Mutating a nanobody against an ABM domain-containing protein

The target was an ABM domain-containing protein from Bacillales.

Target sequence: MMKLQVALFNWLQIHIVSEQRPDDGAAKETVQFFETILKEDHQLTSFEACLDGSDERYVITYWRDEEMSTEVFDREDAERLWQDIEANPKYNE

Starting nanobody, numbered sequentially along the chain: QVQLQESGGGLVQPGGSLRLSCAASGSISSFLSVGWYRQDPGKGRELVALIVLVDSIYYAGSVKGRFTISRDNAKNTVYLEMSSLKPEDTAVYYCNAKTFRRRSGDNNFWGQGTQVTVSS

Modelled complex:
């Protein structure tokens, strides 16, 4: 079973990519894959991500029913996948 | 275009082992995901094992502990090591790869499949 922190980070990474590339169907399907893991393997009922007030970190807020929790990731780490994709011409064809 | 070629399928007795290989025409280190699906007659394709976002690995519950997915980036090859095989593992096994592209439709690639039959 993929650990929750790993699933949240992977979800965040591909979520950022999918938001920046709305017509990349494989990215969208991969977001849905990690969302299924979060909901089915970790019983999350909802989750969302936003930048904090400094714009330096992403805060994921997630719920198991009424129980709220947070996880925080450095923005540079969370956005590195997207930056790598944008830097590689073959992905932008 | 990514081309995928599976090999290693065959007939094996229950409790036996097989190793499937999937040779890719592109660099597998740059794929969004690569993995194995299987299909019983009359059903849709079922995910078996997946390498996604570089090195995150997922297994379907029915194969966890018996199957191992791995890759060799230098050979552009993905493997599925299958052990403790059961008759219910009988299926056509398909290699699948997903890549990043601006346009959908051309970023999800399938091999032609290889038959695995587990029977005494």
């Amino acid at each position: 079973m993929m650990k929750l922190q790993v699933a949240l980070f992977n979800w965040l990474q591909i979520h950022i990519v999918s938001e920046q590339r709305p017509d990349d169907g494989a990215a969208k399907e991969t977001v849905q894959f990690f969302e299924t893991i979060l909901k089915e393997d970790h019983q999350l009922t909802s989750f969302e991500a936003c930048l904090d007030g400094s714009d330096e970190r992403y805060v994921i807020t997630y719920w198991r029913d009424e129980e709220m929790s947070t996880e925080v990731f450095d923005r540079e780490d969370a956005e590195r996948l997207w930056q790598d994709i944008e830097a590689n011409p073959k992905y932008n064809e | 275009q990514v081309q995928l070629q599976e090999s290693g399928g065959g007939l094996v007795q229950p409790g036996g082992s097989l190793r499937l290989s999937c040779a890719a025409s592109g660099s597998i280190s740059s794929f969004l995901s690569v993995g194995w699906y299987r299909q019983d007659p009359g059903k849709g394709r079922e995910l078996v094992a997946l390498i996604v976002l570089v090195d995150s690995i997922y297994y379907a519950g029915s194969v966890k502990g018996r199957f191992t997915i791995s890759r060799d980036n230098a050979k552009n090859t993905v493997y599925l090591e299958m052990s403790s095989l059961k008759p219910e593992d009988t299926a056509v096994y398909y290699c699948n790869a997903k890549t990043f592209r601006r346009r959908s439709g051309d970023n999800n690639f399938w091999g032609q499949g290889t038959q695995v039959t587990v029977s005494s």

Every structure and binding effect described here was predicted by computation, not measured.

Round 1 applied F100I+N108L to CDR3 of the starting design, the first incumbent. F100 lay against target I14, V17, L81, I85 and Y91, while N108 grazed target E29. The variant was probably a worse binder. L108 leaned on E29, but I100 kept only I85 from that hydrophobic cluster and turned toward target R21 and D24. The smaller, branched side chain probably could not cover the same surface.

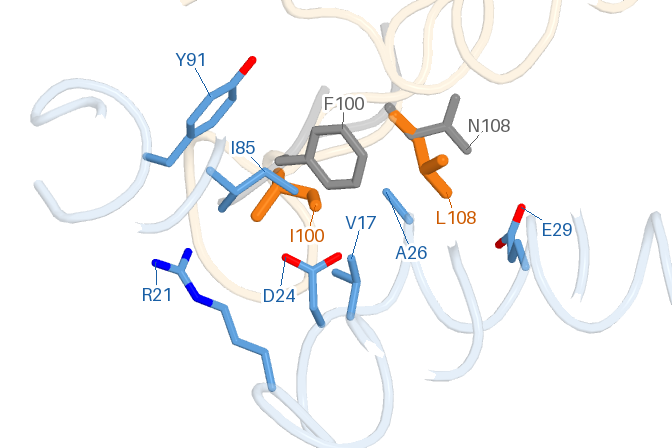
F100I+N108L near target V17, E29, I85 and Y91, with old side chains gray, new ones orange and target residues blue. Throughout, dashed lines are the polar contacts of just the one model drawn; the description keeps to bonds found in a majority of the models.

Round 2 paired F100I+R101N, again replacing the ring and also changing its neighbor, whose backbone hydrogen-bonded to target D24. The predicted interface was far worse than the incumbent's. No reliable pose emerged, so the effects of losing the ring and losing the positive charge could not be separated.

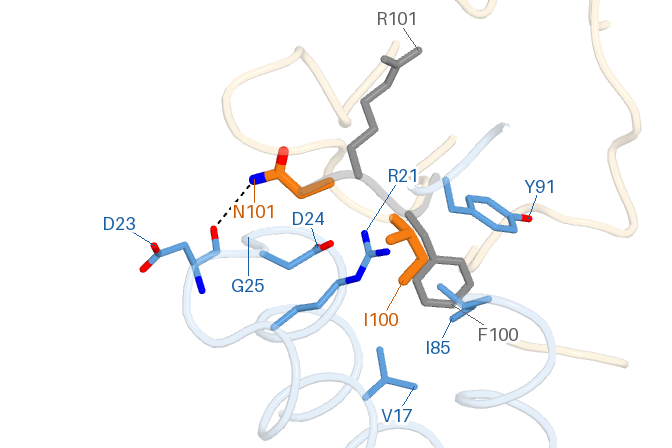
F100I+R101N with target V17, R21, D24, I85 and Y91.

Round 3 tried R103H+S104L in CDR3. R103 only brushed target D23, and S104 shared a backbone hydrogen bond with it. Predicted binding was roughly preserved, and the incumbent stayed. H103 remained peripheral, L104 traded the hydrogen bond for packing, and binder R102 gained a salt bridge to D23. These changes may have canceled out.

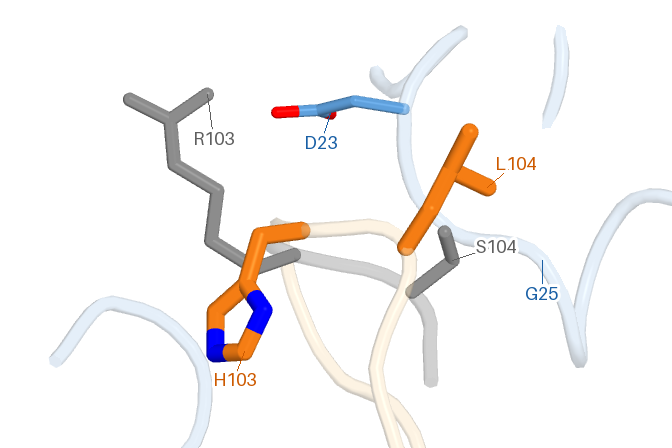
R103H+S104L beside target D23 and G25.

Round 4 tested S30A+R103Q. In CDR1, S30 bonded to target Y91 through a backbone hydrogen bond, while R103 had little contact. As a variant of the incumbent, this was predicted to bind more weakly. A30 kept the bond and rested on Y91, and Q103 reached target E93, so the contacts did not explain the decline.

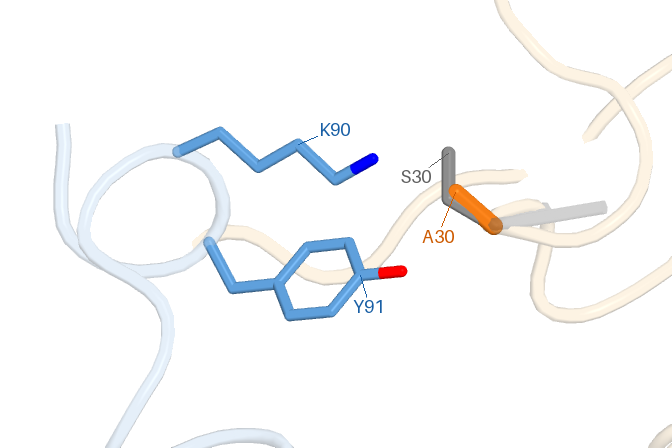
S30A beside target K90 and Y91.

Round 5 introduced S56A+R101K. In CDR2, S56 hydrogen-bonded to target N10, while R101 held target D24 through its backbone. The variant was probably a better binder and became the incumbent. A56 settled against target M2 and F34. K101 kept the D24 bond, added one to target R21 and formed a salt bridge with target D23. A nonpolar residue beside a phenyl ring and a lysine beside an acidic loop both made chemical sense, but neither was tested alone.

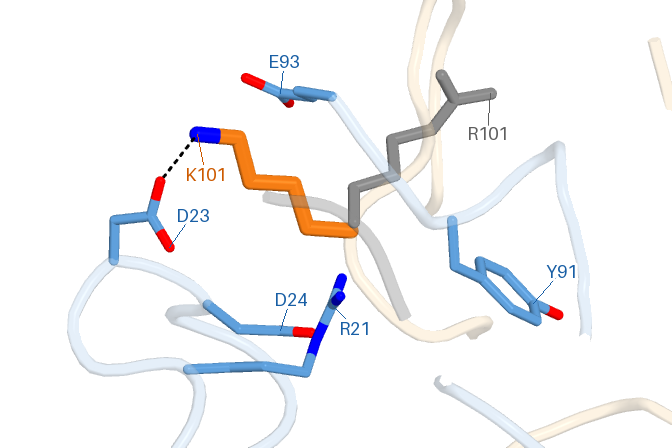
R101K with target R21, D23 and D24.

Round 6 made F100V+K101I, changing both the ring in the target's hydrophobic cluster and the lysine paired with target D23. The computed interface was much poorer than the incumbent's, and the nanobody could not be placed with confidence. Valine may have been too short for the cluster, and isoleucine offered the acidic loop no charge.

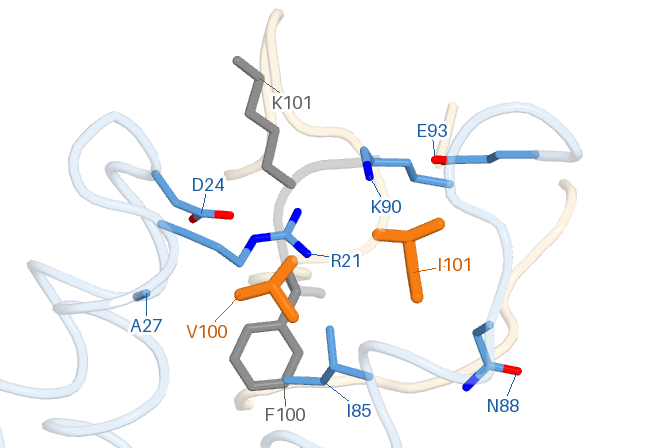
F100V+K101I with target R21, D24, A27 and I85.

Round 7 combined V52I+N107Y. V52 in CDR2 contacted target F33 and F34, and N107 in CDR3 by then scarcely reached target A26. Predicted binding improved, and both mutations were carried forward. I52 extended to target T30. Y107 lay across target G25, A26 and E29 and hydrogen-bonded to E29. Tyrosine probably suited this spot because small residues leave room for a flat ring, while its hydroxyl can engage a carboxylate.

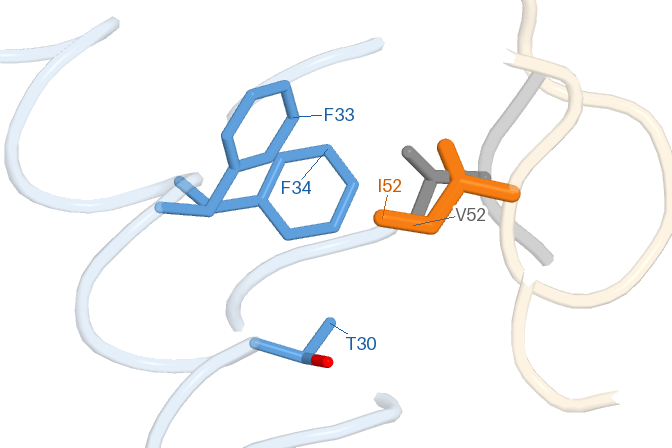
V52I against target T30, F33 and F34.

Round 8 examined two reversions, K101R+Y107N. In this incumbent, K101 retained only its backbone bond to target D24, while Y107 covered target G25, A26 and E29. The variant was expected to be a weaker binder. R101 kept the bond, but N107 lost nearly all of the tyrosine's contacts. That was the likelier cause, and a new salt bridge from binder K98 to E29 apparently did not compensate.

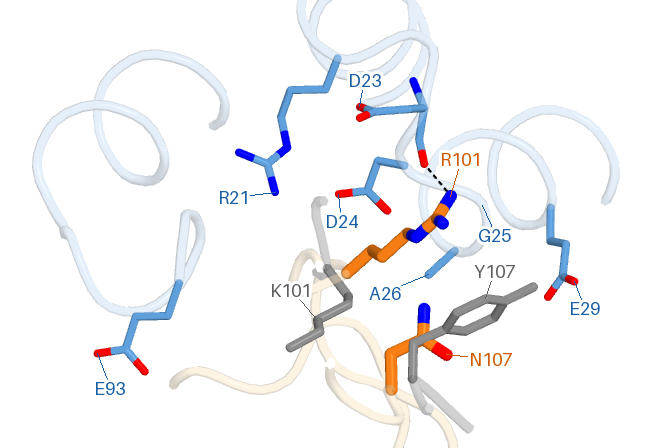
K101R+Y107N with target D24, G25, A26 and E29.

Round 9 tried S30I+R103G. S30 now had hydrogen bonds to target K90 and Y91, and R103 had a backbone bond to target D23. This was probably a worse binder than the incumbent. I30 pressed against Y91 but lost the K90 bond, and G103 still held D23. Binder L50 and I52 also lost contact with target F33 and T30, respectively. Losing the serine hydroxyl or loosening CDR3 with glycine might have contributed.

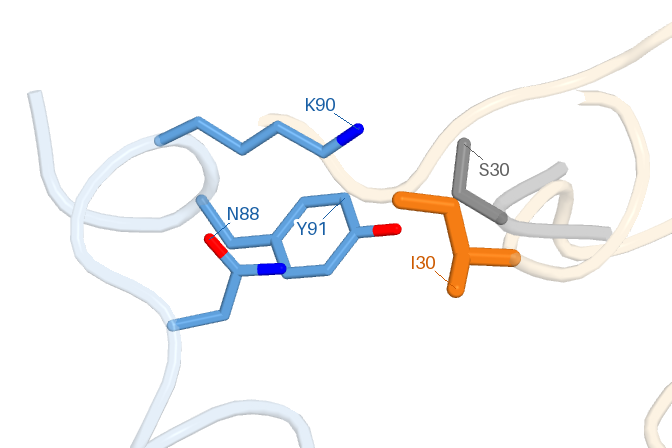
S30I beside target N88, K90 and Y91.

Round 10 tested F100H+Y107H, replacing the rings on the target's hydrophobic cluster and on target G25, A26 and E29. The predicted interface fell far below the incumbent's, with no dependable pose. Histidine is aromatic but smaller and more polar, which suggested that a ring alone was not enough at one or both sites.

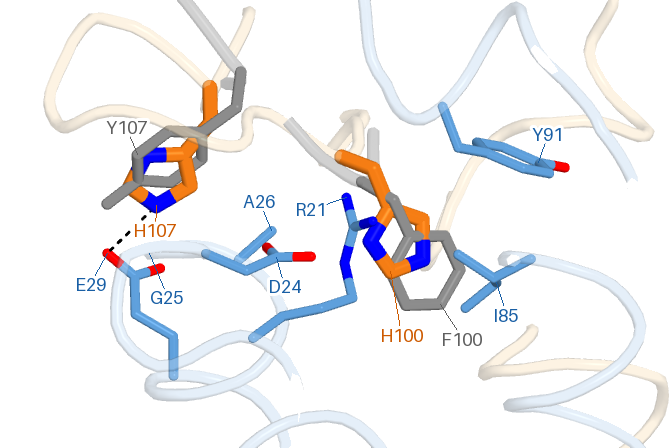
F100H+Y107H with target A26, E29, I85 and Y91.

Round 11 made L32F+Y107N. L32 in CDR1 sat on target A26 and T30, close to the patch under Y107. Predicted binding was severely impaired. F32 touched the same residues as leucine, N107 again made little contact, and binder F100 slipped off target V17. The drop was larger than with Y107N in round 8, hinting that the extra bulk at position 32 disturbed the fit.

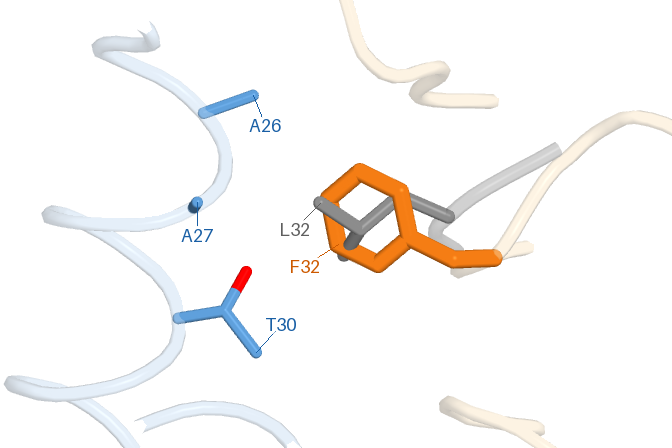
L32F against target A26, A27 and T30.

Round 12 paired L32Y+I52S. Both original residues contacted target T30, with L32 also on target A26 and I52 on target F33 and F34. The variant was predicted to be a far weaker binder than the incumbent, and its placement was unreliable. Tyrosine may have crowded position 32, while a small, polar serine would have left the target's phenyl rings poorly covered.

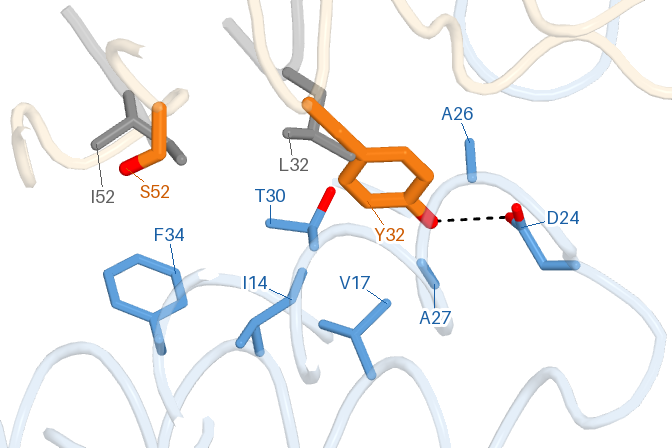
L32Y+I52S with target A26, A27, T30 and F34.

Round 13 introduced Y58K+F100I. Y58 in CDR2 rested on target F33 and I37, and F100 occupied its usual cluster. The variant was probably a much worse binder. The pose shifted, K58 kept only F33, and I100 again turned toward target R21 and D24. Binder L47 and L50 also left F33. Weakening two hydrophobic anchors together probably unseated the nanobody.

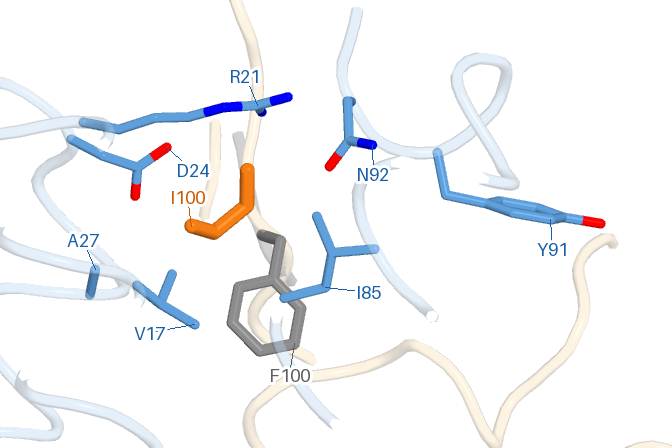
F100I with target V17, R21, D24, I85 and Y91.

Round 14 tested V54R+R103N. V54 in CDR2 hardly met target Q13, and R103 had a backbone bond to target D23. The modelled interface was better than the incumbent's, and this variant took over. R54 formed a salt bridge with target D84, and N103 made backbone bonds to D23. Binder S104 also bonded to D23, and binder K98 paired with target E29. Arginine's reach and charge plausibly turned an underused position into a useful one, though N103 may have shared the credit.

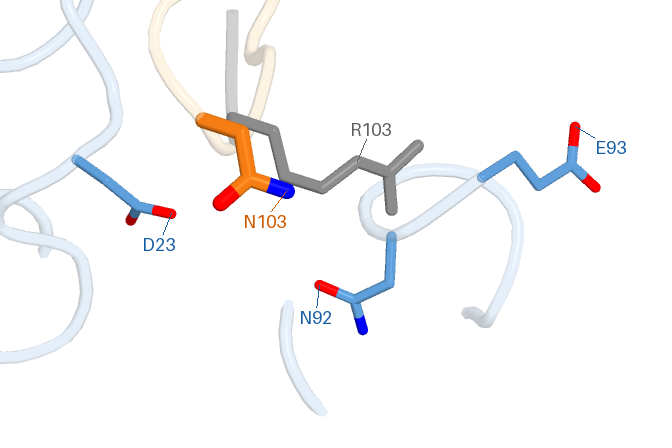
R103N with target D23, N92 and E93.

Round 15 applied the reversions I52V+K101R. I52 touched target T30, F33 and F34, and K101 bonded to target D24 through its backbone. Predicted binding was essentially unchanged, so the incumbent was kept. V52 retained only F34, and R101 made the same backbone bond. Both conservative swaps seemed tolerable, which pointed to Y107 as the likelier source of the gain in round 7.

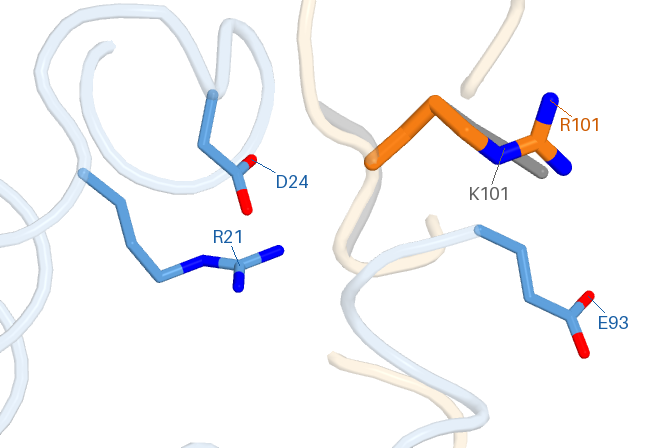
K101R with target R21, D24 and E93.

Round 16 tried Y58L+N103Y. Y58 spanned target F33 and I37, and N103 held target D23 through backbone bonds. As a variant of the incumbent, this was expected to bind far more weakly. Y103 kept a bond to D23, but L58 lost I37, as K58 had, and binder L47 and L53 lost target F33 and L81, respectively. The ring at position 58 was probably needed to span its patch, although the bulk of Y103 could also have mattered.

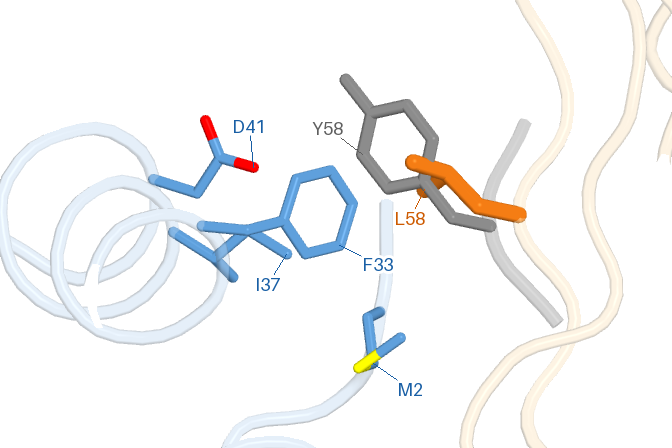
Y58L with target M2, F33, I37 and D41.

The best design overall came from round 14. It carried V52I+V54R+S56A+R101K+R103N+N107Y and was predicted to bind far better than the starting nanobody, with a confidently modelled interface.

Final sequence: QVQLQESGGGLVQPGGSLRLSCAASGSISSFLSVGWYRQDPGKGRELVALIILRDAIYYAGSVKGRFTISRDNAKNTVYLEMSSLKPEDTAVYYCNAKTFKRNSGDYNFWGQGTQVTVSS

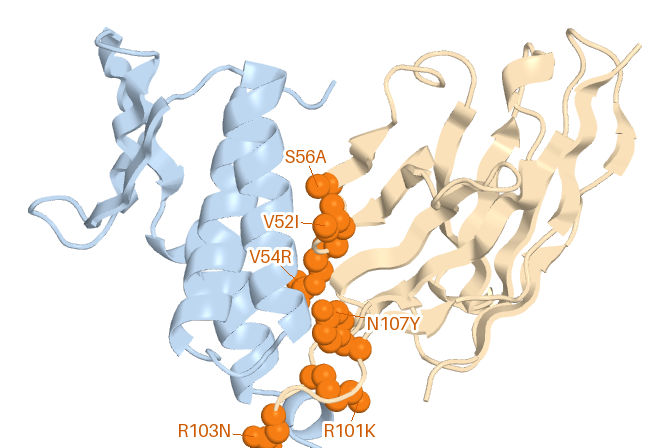
The final complex, with the target pale blue, the binder pale orange and side chains that differ from the start shown as orange spheres.

The predictions favored a binder that covered the target's hydrophobic helical surfaces, although mutations always came in pairs and individual roles remained inferences. They favored phenylalanine at binder position 100, against target I14, V17, L81, I85 and Y91, and tyrosine at 58, across target F33 and I37. Binder L47, L50, L53 and isoleucine or valine at 52 completed the cover around target F33 and F34. Leucine at binder position 32 and tyrosine at 107 suited the surface around target A26.

Around that core, the predictions favored positive charges facing acids: binder R54 with target D84, binder K98 with target E29, and binder R102 with target D23. Binder position 101 accepted lysine or arginine, and the backbone at 101, 103 and 104 held target D23 and D24. The changes to avoid were those recurring in variants predicted to bind worse: smaller or more polar residues at binder positions 100 and 107, loss of the ring at 58, aromatic bulk at 32, and nonpolar replacements for serine at 30.